Nanobody variants against a helical site on a Capnocytophaga outer membrane protein

An exposed helical surface poses an awkward chemical problem. Its hydrophobic side chains lie among charged and polar ones, so a binder must cover the former while replacing the water around the latter. Here a nanobody faces such a site on an outer membrane protein from Capnocytophaga.

Target sequence: MNIKAFFLSLSLVATSSLWAQKATRIAYVDMNYILNNMEEYKVASEQLSQKVAQWEKEIEEKQAEIDTRKQKLEAEKPLLTPQTVKDREEEIQVLEQNLEDYKQKRFGAENGDYITQRWKLVQPIQDQVFNITQQIGKTKKFDYIFTSDDAASIYADEKNDITKIVLRLLKRKDNAEDRNKEISTLLKENLSFEFKDERQRKLEERQRAHQEALSKRQAERERIKQKQLENRQKREQERQQALEKKRQQKAAGAKSEK

Starting nanobody: QVQLVESGGGMVQPGGSLRLSCAASGFYFGVAFMSWVRRAPGKGPEWVSTIDDFGFLTYYADSVKGRFTISRDNAKNTLYLQMNSLKPEDTALYYCARAVGISRDVETYKYWGQGTQVTVSS

A model of the two together, with the target as the first chain:
């Protein structure tokens, strides 16, 4: 092997390496995981659920009134003039239209109060996730960042799953101390990956203990009420039995004297 | 009139899987929090899982975490429970119910199905 042929083969290997230098870098964000770990979102979602329950109750009550009027009209129909029947049918139609308008106001698919309020709840978080993923993409030089709504269908290397980093940055941007820092700075500070810190664990333990204490107080109050009711019922039963026994003794004594 | 109809129950060996379905009608399914509740033989009702209206928030009893997955398809008005790594103690009648928010107090739930039987035995 001569030295010129050796250098030519070395040069060819180096040239081939330049062609294979770029690999597509892909990252992954699980939006459902993010939402499940944001307490403010959970509280607001519960509050909206309570509004929905109230709106549905109102619809049920109005429908029940309409149904009652329909049943009453049908029962009375043979005794009414055709004009009176028509007038009452028209009144019921107005109530039905008003109820349908109310249903559309609350639950209309495009502009109803429910869908509008639901998106106001989600959209700010999605916007923040979008902004943070753009900054992570630039800083870590990802070519694509994908979201997943289906945990069963996507495999990703843990190095490319940035969900927990995004969640951590979302929580830090809400902190007053961190609010003015650029995401690139927060990203450098957050090089160690911890998903819960000790402060957050202690707070969750205190909240859980508080809720358990409240539940215990409520259960104890209910037990005391139940016991008081049972004792009242027992004392009343004993009083009635004593009165009945006294009545029987008086009746037996009267028979024996004559 | 409200209907919740469960299906997908059956007999399965320990370690097996089942997928339960619940078809809903007569109420606004897409705005409702939905739950699975089970009743084992000789026991009271036990909350299993809850899912929010869009399917973003999911909640599980400790006994089923990591093995069961609740999901929904609002276009089909259908609730699902994927049950993996089944154990004999999962044997129960499984009910679909309309939840009251994230409450685990199942006695407050509004609408209930008739249940589908799941039996896990060798």
């Amino acid at each position: 092997m001569n030295i010129k042929a050796f250098f030519l083969s070395l040069s060819l290997v180096a040239t081939s390496s330049l062609w294979a230098q770029k690999a597509t870098r892909i990252a992954y964000v699980d939006m459902n995981y993010i939402l499940n770990n944001m307490e403010e979102y959970k509280v607001a979602s519960e509050q909206l659920s309570q509004k929905v329950a109230q709106w549905e109750k109102e619809i049920e009550e109005k429908q029940a009134e309409i149904d009652t009027r329909k049943q009453k009209l049908e029962a009375e129909k043979p005794l009414l003039t055709p004009q009176t029947v028509k007038d009452r049918e028209e009144e019921i139609q107005v109530l039905e239209q008003n109820l349908e308008d109310y249903k559309q106001k609350r639950f209309g698919a495009e502009n109803g109060d429910y869908i509008t309020q639901r998106w106001k709840l989600v959209q700010p978080i999605q916007d923040q996730v979008f902004n943070i993923t753009q900054q992570i993409g630039k800083t870590k030089k990802f070519d694509y960042i994908f979201t997943s709504d289906d945990a069963a269908s996507i495999y990703a290397d843990e190095k490319n799953d940035i969900t927990k980093i995004v969640l951590r940055l979302l929580k830090r941007k809400d902190n007053a101390e961190d609010r003015n820092k650029e995401i690139s700075t927060l990203l450098k500070e957050n090089l160690s990956f911890e998903f819960k810190d000790e402060r957050q664990r202690k707070l969750e333990e205190r909240q859980r203990a508080h809720q358990e204490a409240l539940s215990k107080r409520q259960a104890e109050r209910e037990r005391i009420k139940q016991k008081q009711l049972e004792n009242r019922q027992k004392r009343e039963q004993e009083r009635q039995q004593a009165l009945e026994k006294k009545r029987q003794q008086k009746a037996a004594g009267a028979k024996s004297e004559k | 009139q409200v209907q919740l109809v469960e299906s997908g129950g059956g007999m399965v060996q320990p370690g097996g899987s089942l997928r339960l379905s619940c078809a809903a009608s007569g109420f606004y399914f897409g705005v409702a929090f939905m739950s699975w509740v089970r009743r084992a033989p000789g026991k009271g009702p036990e909350w299993v899982s809850t899912i929010d209206d869009f399917g973003f928030l999911t909640y599980y009893a400790d006994s089923v975490k990591g093995r069961f997955t609740i999901s929904r398809d609002n276009a089909k008005n259908t609730l699902y429970l994927q049950m993996n790594s089944l154990k004999p103690e999962d044997t129960a009648l499984y009910y679909c119910a309309r939840a009251v928010g994230i409450s685990r107090d199942v006695e407050t739930y509004k609408y209930w199905g008739q249940g589908t039987q799941v039996t896990v035995s060798s």

All structures are predicted, and each outcome comes from comparing computed interfaces rather than from measurement. Numbering runs sequentially along each chain instead of following an antibody scheme, and every change is in the nanobody.

The first design makes R98G in CDR3, and the modelled interface deteriorates relative to the start. Neither version is placed reliably on the target, so contacts cannot explain the difference. R98 stays.

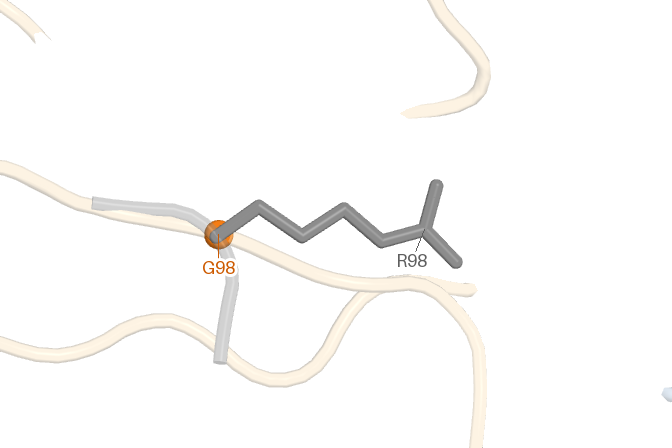
R98G, with the old binder laid onto the new pose, the old side chain gray and the new orange; target residues, blue in close-ups, are too distant to draw here. Here and below, any dashes link polar atoms that lie close in one sampled model; the text goes by what most predictions agree on, which may be fewer bonds.

With I102S, also in CDR3, the modelled interface improves greatly over the start. The nanobody now takes a defined position, with S102 hydrogen bonding to target E46 through both backbone and side chain. A small hydroxyl probably suits this carboxylate better than a branched hydrocarbon does. This becomes the best design so far.

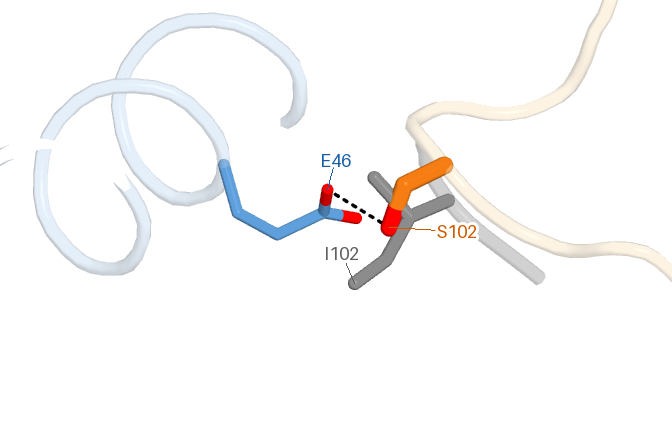
I102S beside target E46.

Adding A32Y in CDR1 makes the modelled interface deteriorate. The alanine has no consistent partner, whereas the tyrosine lies against target V52 and E56 and hydrogen bonds to the latter. Binder G55 and F56 also gain backbone hydrogen bonds to target N32 and N36, respectively. These gains do not explain the decline, and alanine is kept.

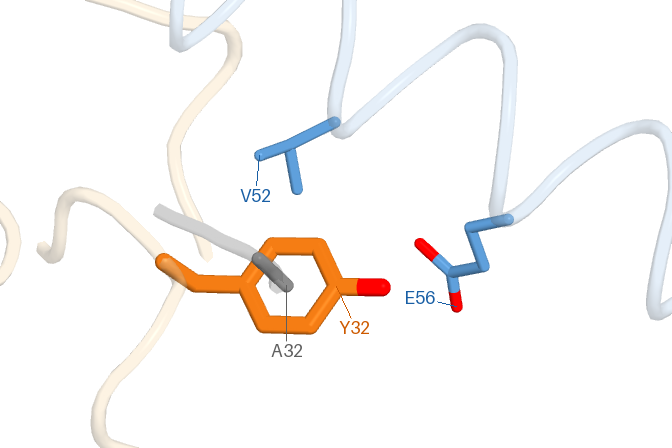
A32Y with target V52 and E56.

K110D reverses a charge in CDR3, and the modelled interface deteriorates. The lysine forms a salt bridge with target E60, while the aspartate only grazes target A53. The nanobody shifts, bringing its Y28 to target E56 and its G101 to target S49, but taking its L57 off target K42. Losing the charge pair plausibly drives this rearrangement, and the lysine stays.

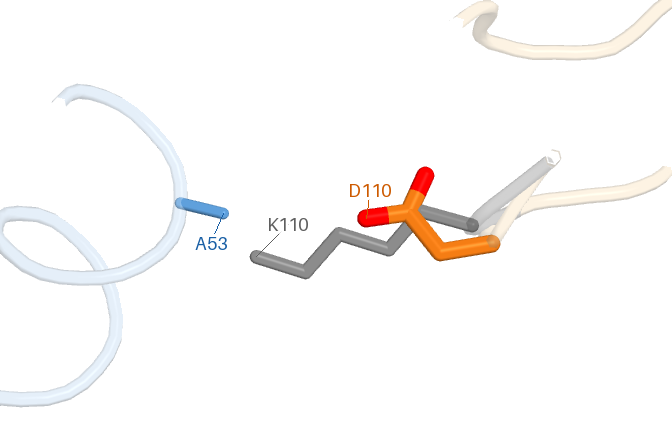
K110D near target A53, with the old binder laid onto the new pose.

The modelled interface improves with F33W in CDR1. Phenylalanine rests on target S49 alone, but tryptophan also reaches target S45 and E46, about a helical turn away. The broader ring seems to cover more of the helix face. W33 joins S102 in the best design so far.

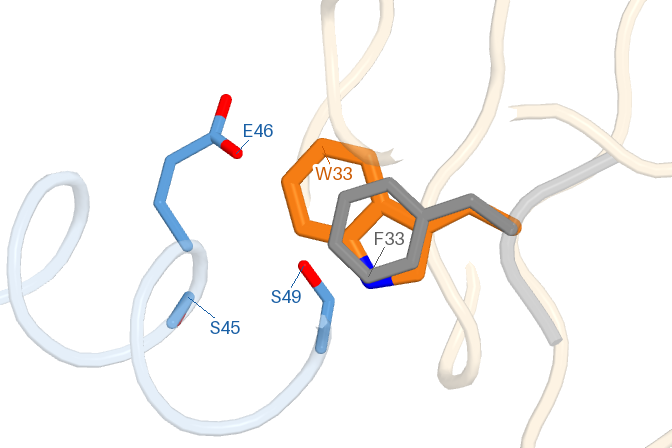
F33W against target S45, E46 and S49.

W33L, at the same position, makes the modelled interface deteriorate sharply. The tryptophan's coverage of that helix is gone, and the nanobody no longer has a dependable placement. Leucine is hydrophobic too, so the site appears to need the breadth of a flat ring. Tryptophan remains.

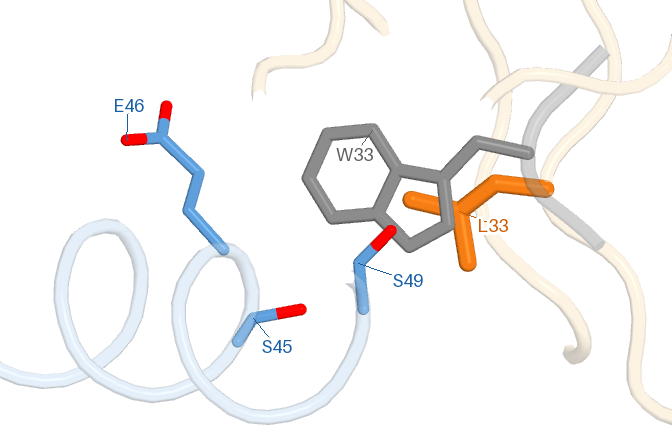
W33L with target S45, E46 and S49.

F54A/F56I removes two aromatic rings from CDR2, and the modelled interface improves. F54 lies against target R118 and W119, whereas A54 only brushes target Y41 and R118. I56 keeps the packing on target L35 and the backbone hydrogen bond to N36, while exchanging target V122 for N32 and Y41. Nearby, binder D52 gains a hydrogen bond to target Y41, and binder D53 stops packing against target R118. The slimmer loop may seat more comfortably, though neither change can be credited alone. Both are carried forward.

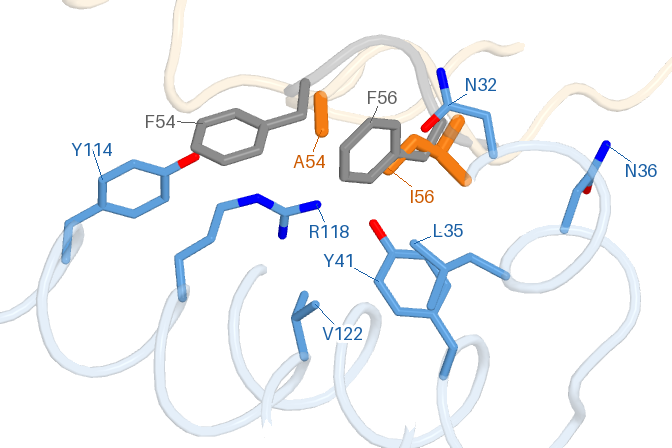
F54A/F56I among target N32, L35, N36, Y41, Y114, R118 and V122.

Under Y28F/D53N, the modelled interface deteriorates against this new best design so far. In CDR1, F28 keeps the tyrosine's contact with target F107 and adds target K103. In CDR2, N53 still hydrogen bonds to target Y114 but loses the packing on that ring and the salt bridge to target R118. The backbone hydrogen bond from binder G30 to Y114 also goes. I suspect the missing negative charge, although the pairing leaves that unproven. Neither change is kept.

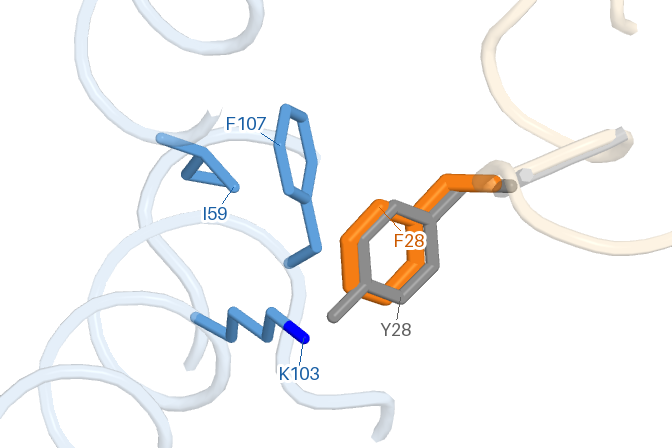
Y28F with target I59, K103 and F107.

W33Y/V100G leaves the modelled interface essentially unchanged. Y33 keeps the contact with target S49 and hydrogen bonds to target S45, perhaps offsetting the loss of tryptophan's wider coverage. In CDR3, V100 has no regular partner and G100 merely skims target E46. The best design so far retains W33 and V100.

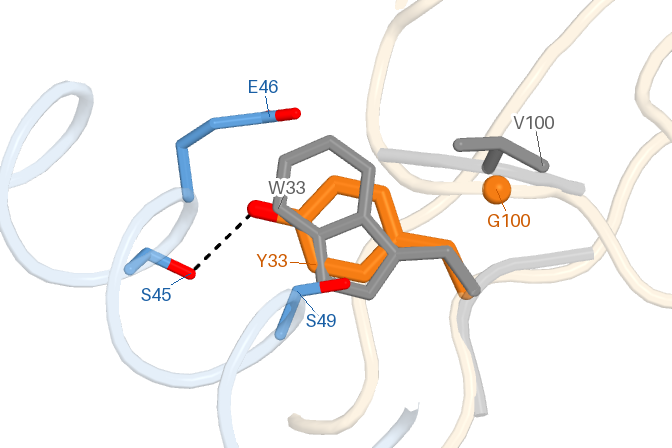
W33Y/V100G beside target S45, E46 and S49.

With D52V in CDR2, the modelled interface deteriorates severely. The aspartate hydrogen bonds to target Y41, while the valine design finds no reliable position. A branched, nonpolar side chain may fit poorly in this polar spot or disturb the loop. D52 stays.

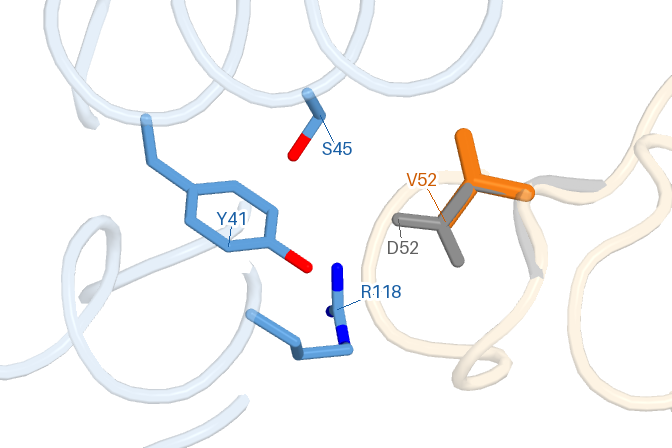
D52V laid onto the earlier design's pose, with target Y41, S45 and R118.

L57P/K110G alters CDR2 and CDR3, and the modelled interface deteriorates greatly. Proline keeps the leucine's contacts with target Y41 and K42 but loses N36, and glycine gives up the salt bridge to target E60. Binder I56 loses its backbone hydrogen bond to N36 and its packing on Y41, and binder D52 also lets go of Y41. Proline may distort CDR2 just as an anchor at the other end of the site disappears, but the effects cannot be separated. Both changes are dropped.

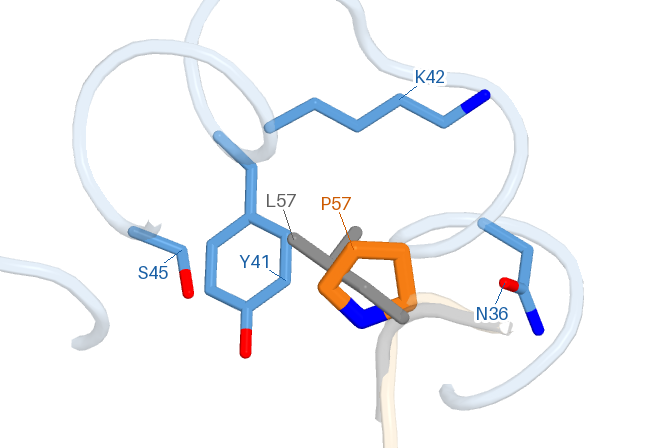
L57P with target N36, Y41, K42 and S45, the old binder laid onto the new pose.

For Y28E/G101R, the modelled interface deteriorates steeply. Beforehand, Y28 leans on target F107, and G101 in CDR3 sits lightly against target E46 and S49. Afterwards, the placement is too uncertain to read. Replacing an aromatic contact with a charge could be responsible, as could crowding the helix with a long arginine. Y28 and G101 remain.

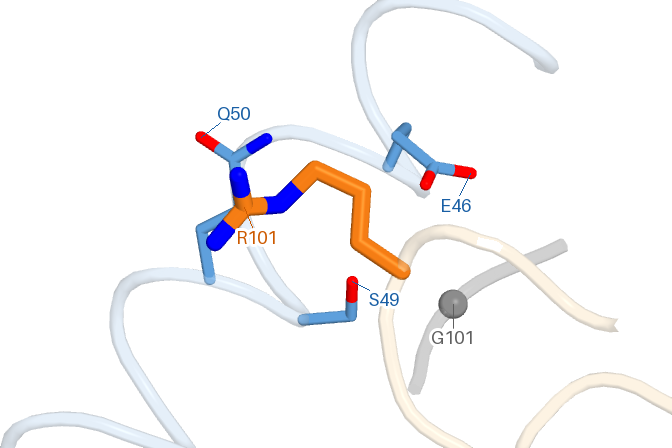
G101R laid onto the earlier design's pose, with target E46, S49 and Q50.

D53E lengthens an acidic side chain, and the modelled interface holds about level. Glutamate preserves the hydrogen bond and packing with target Y114 and the salt bridge with target R118, suggesting that the carboxylate matters more than its exact reach. Hydrogen bonds from binder G30 to target Y114 and binder D52 to target Y41 vanish at no evident cost. D53 is retained.

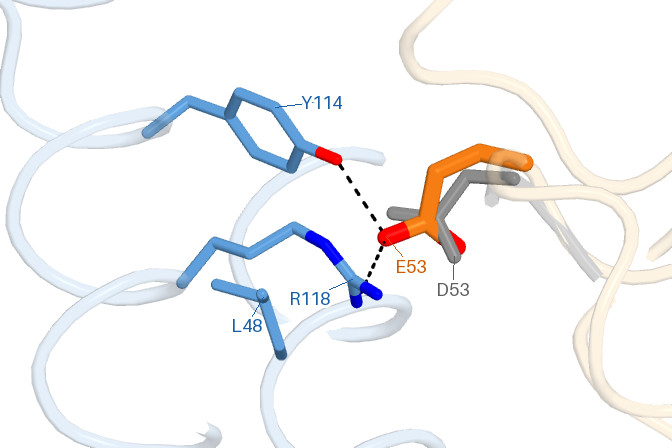
D53E with target L48, Y114 and R118.

When A54E/K110R is introduced, the modelled interface deteriorates sharply. A54 lies at the fringe of target Y41 and R118, and K110 pairs with target E60, but the new design cannot be placed with confidence. Arginine preserves the positive charge, so suspicion falls on the extra acid beside binder D52 and D53, though either change could be the cause. Neither is adopted.

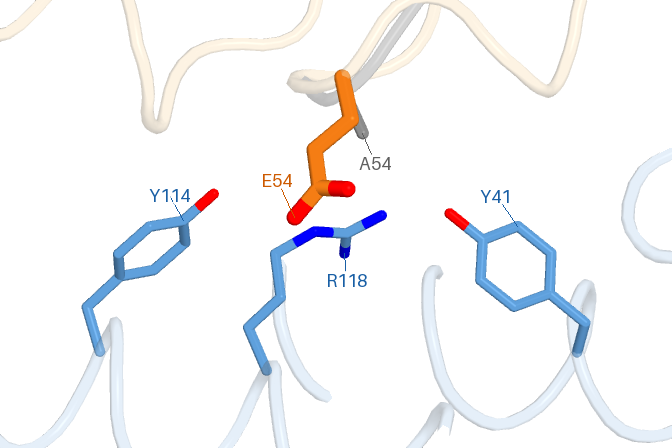
A54E laid onto the earlier design's pose, with target Y41, Y114 and R118.

D52S makes no appreciable difference to the modelled interface. Serine loses the aspartate's hydrogen bond to target Y41 and finds no lasting replacement. That bond therefore looks dispensable, and valine's effect more likely reflects its shape or hydrophobicity. The aspartate is kept.

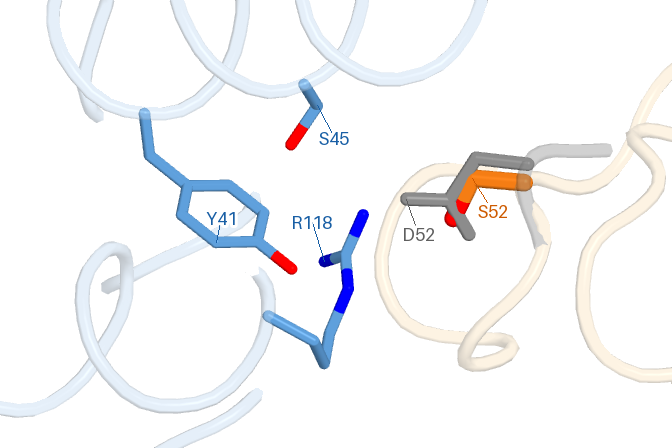
D52S with target Y41, S45 and R118.

The best design overall carries F33W/F54A/F56I/I102S, and its modelled interface is confidently predicted and greatly improved over the start.

Final nanobody: QVQLVESGGGMVQPGGSLRLSCAASGFYFGVAWMSWVRRAPGKGPEWVSTIDDAGILTYYADSVKGRFTISRDNAKNTLYLQMNSLKPEDTALYYCARAVGSSRDVETYKYWGQGTQVTVSS

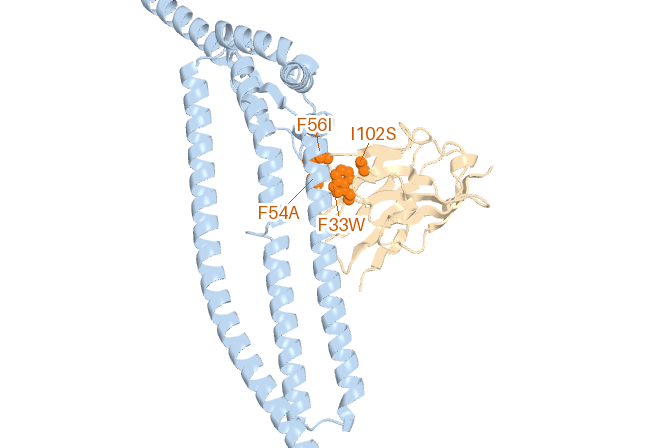
The final complex, with the target pale blue, the binder pale orange and side chains that differ from the start as orange spheres.

For this target, the predictions favor a broad aromatic ring at binder position 33, over target S45, E46 and S49, and a small hydrogen bond donor at 102, facing target E46. They also favor complementary charges: either acid at binder 53 for target R118, and lysine at binder 110 for target E60. In the final model, binder R98 pairs with target E56, and binder Y111 hydrogen bonds to E60.

Around these, binder Y28 and V31 cover target F107, while binder I56 and L57 cover the stretch from target N32 to K42, with alanine at 54 and isoleucine at 56 jointly preferred to two phenylalanines. Binder position 52 accepts aspartate or serine. The predictions argue against giving the binder tyrosine at 32, leucine at 33, valine at 52, glycine at 98 or aspartate at 110, and against Y28F/D53N, L57P/K110G, Y28E/G101R and A54E/K110R as pairs.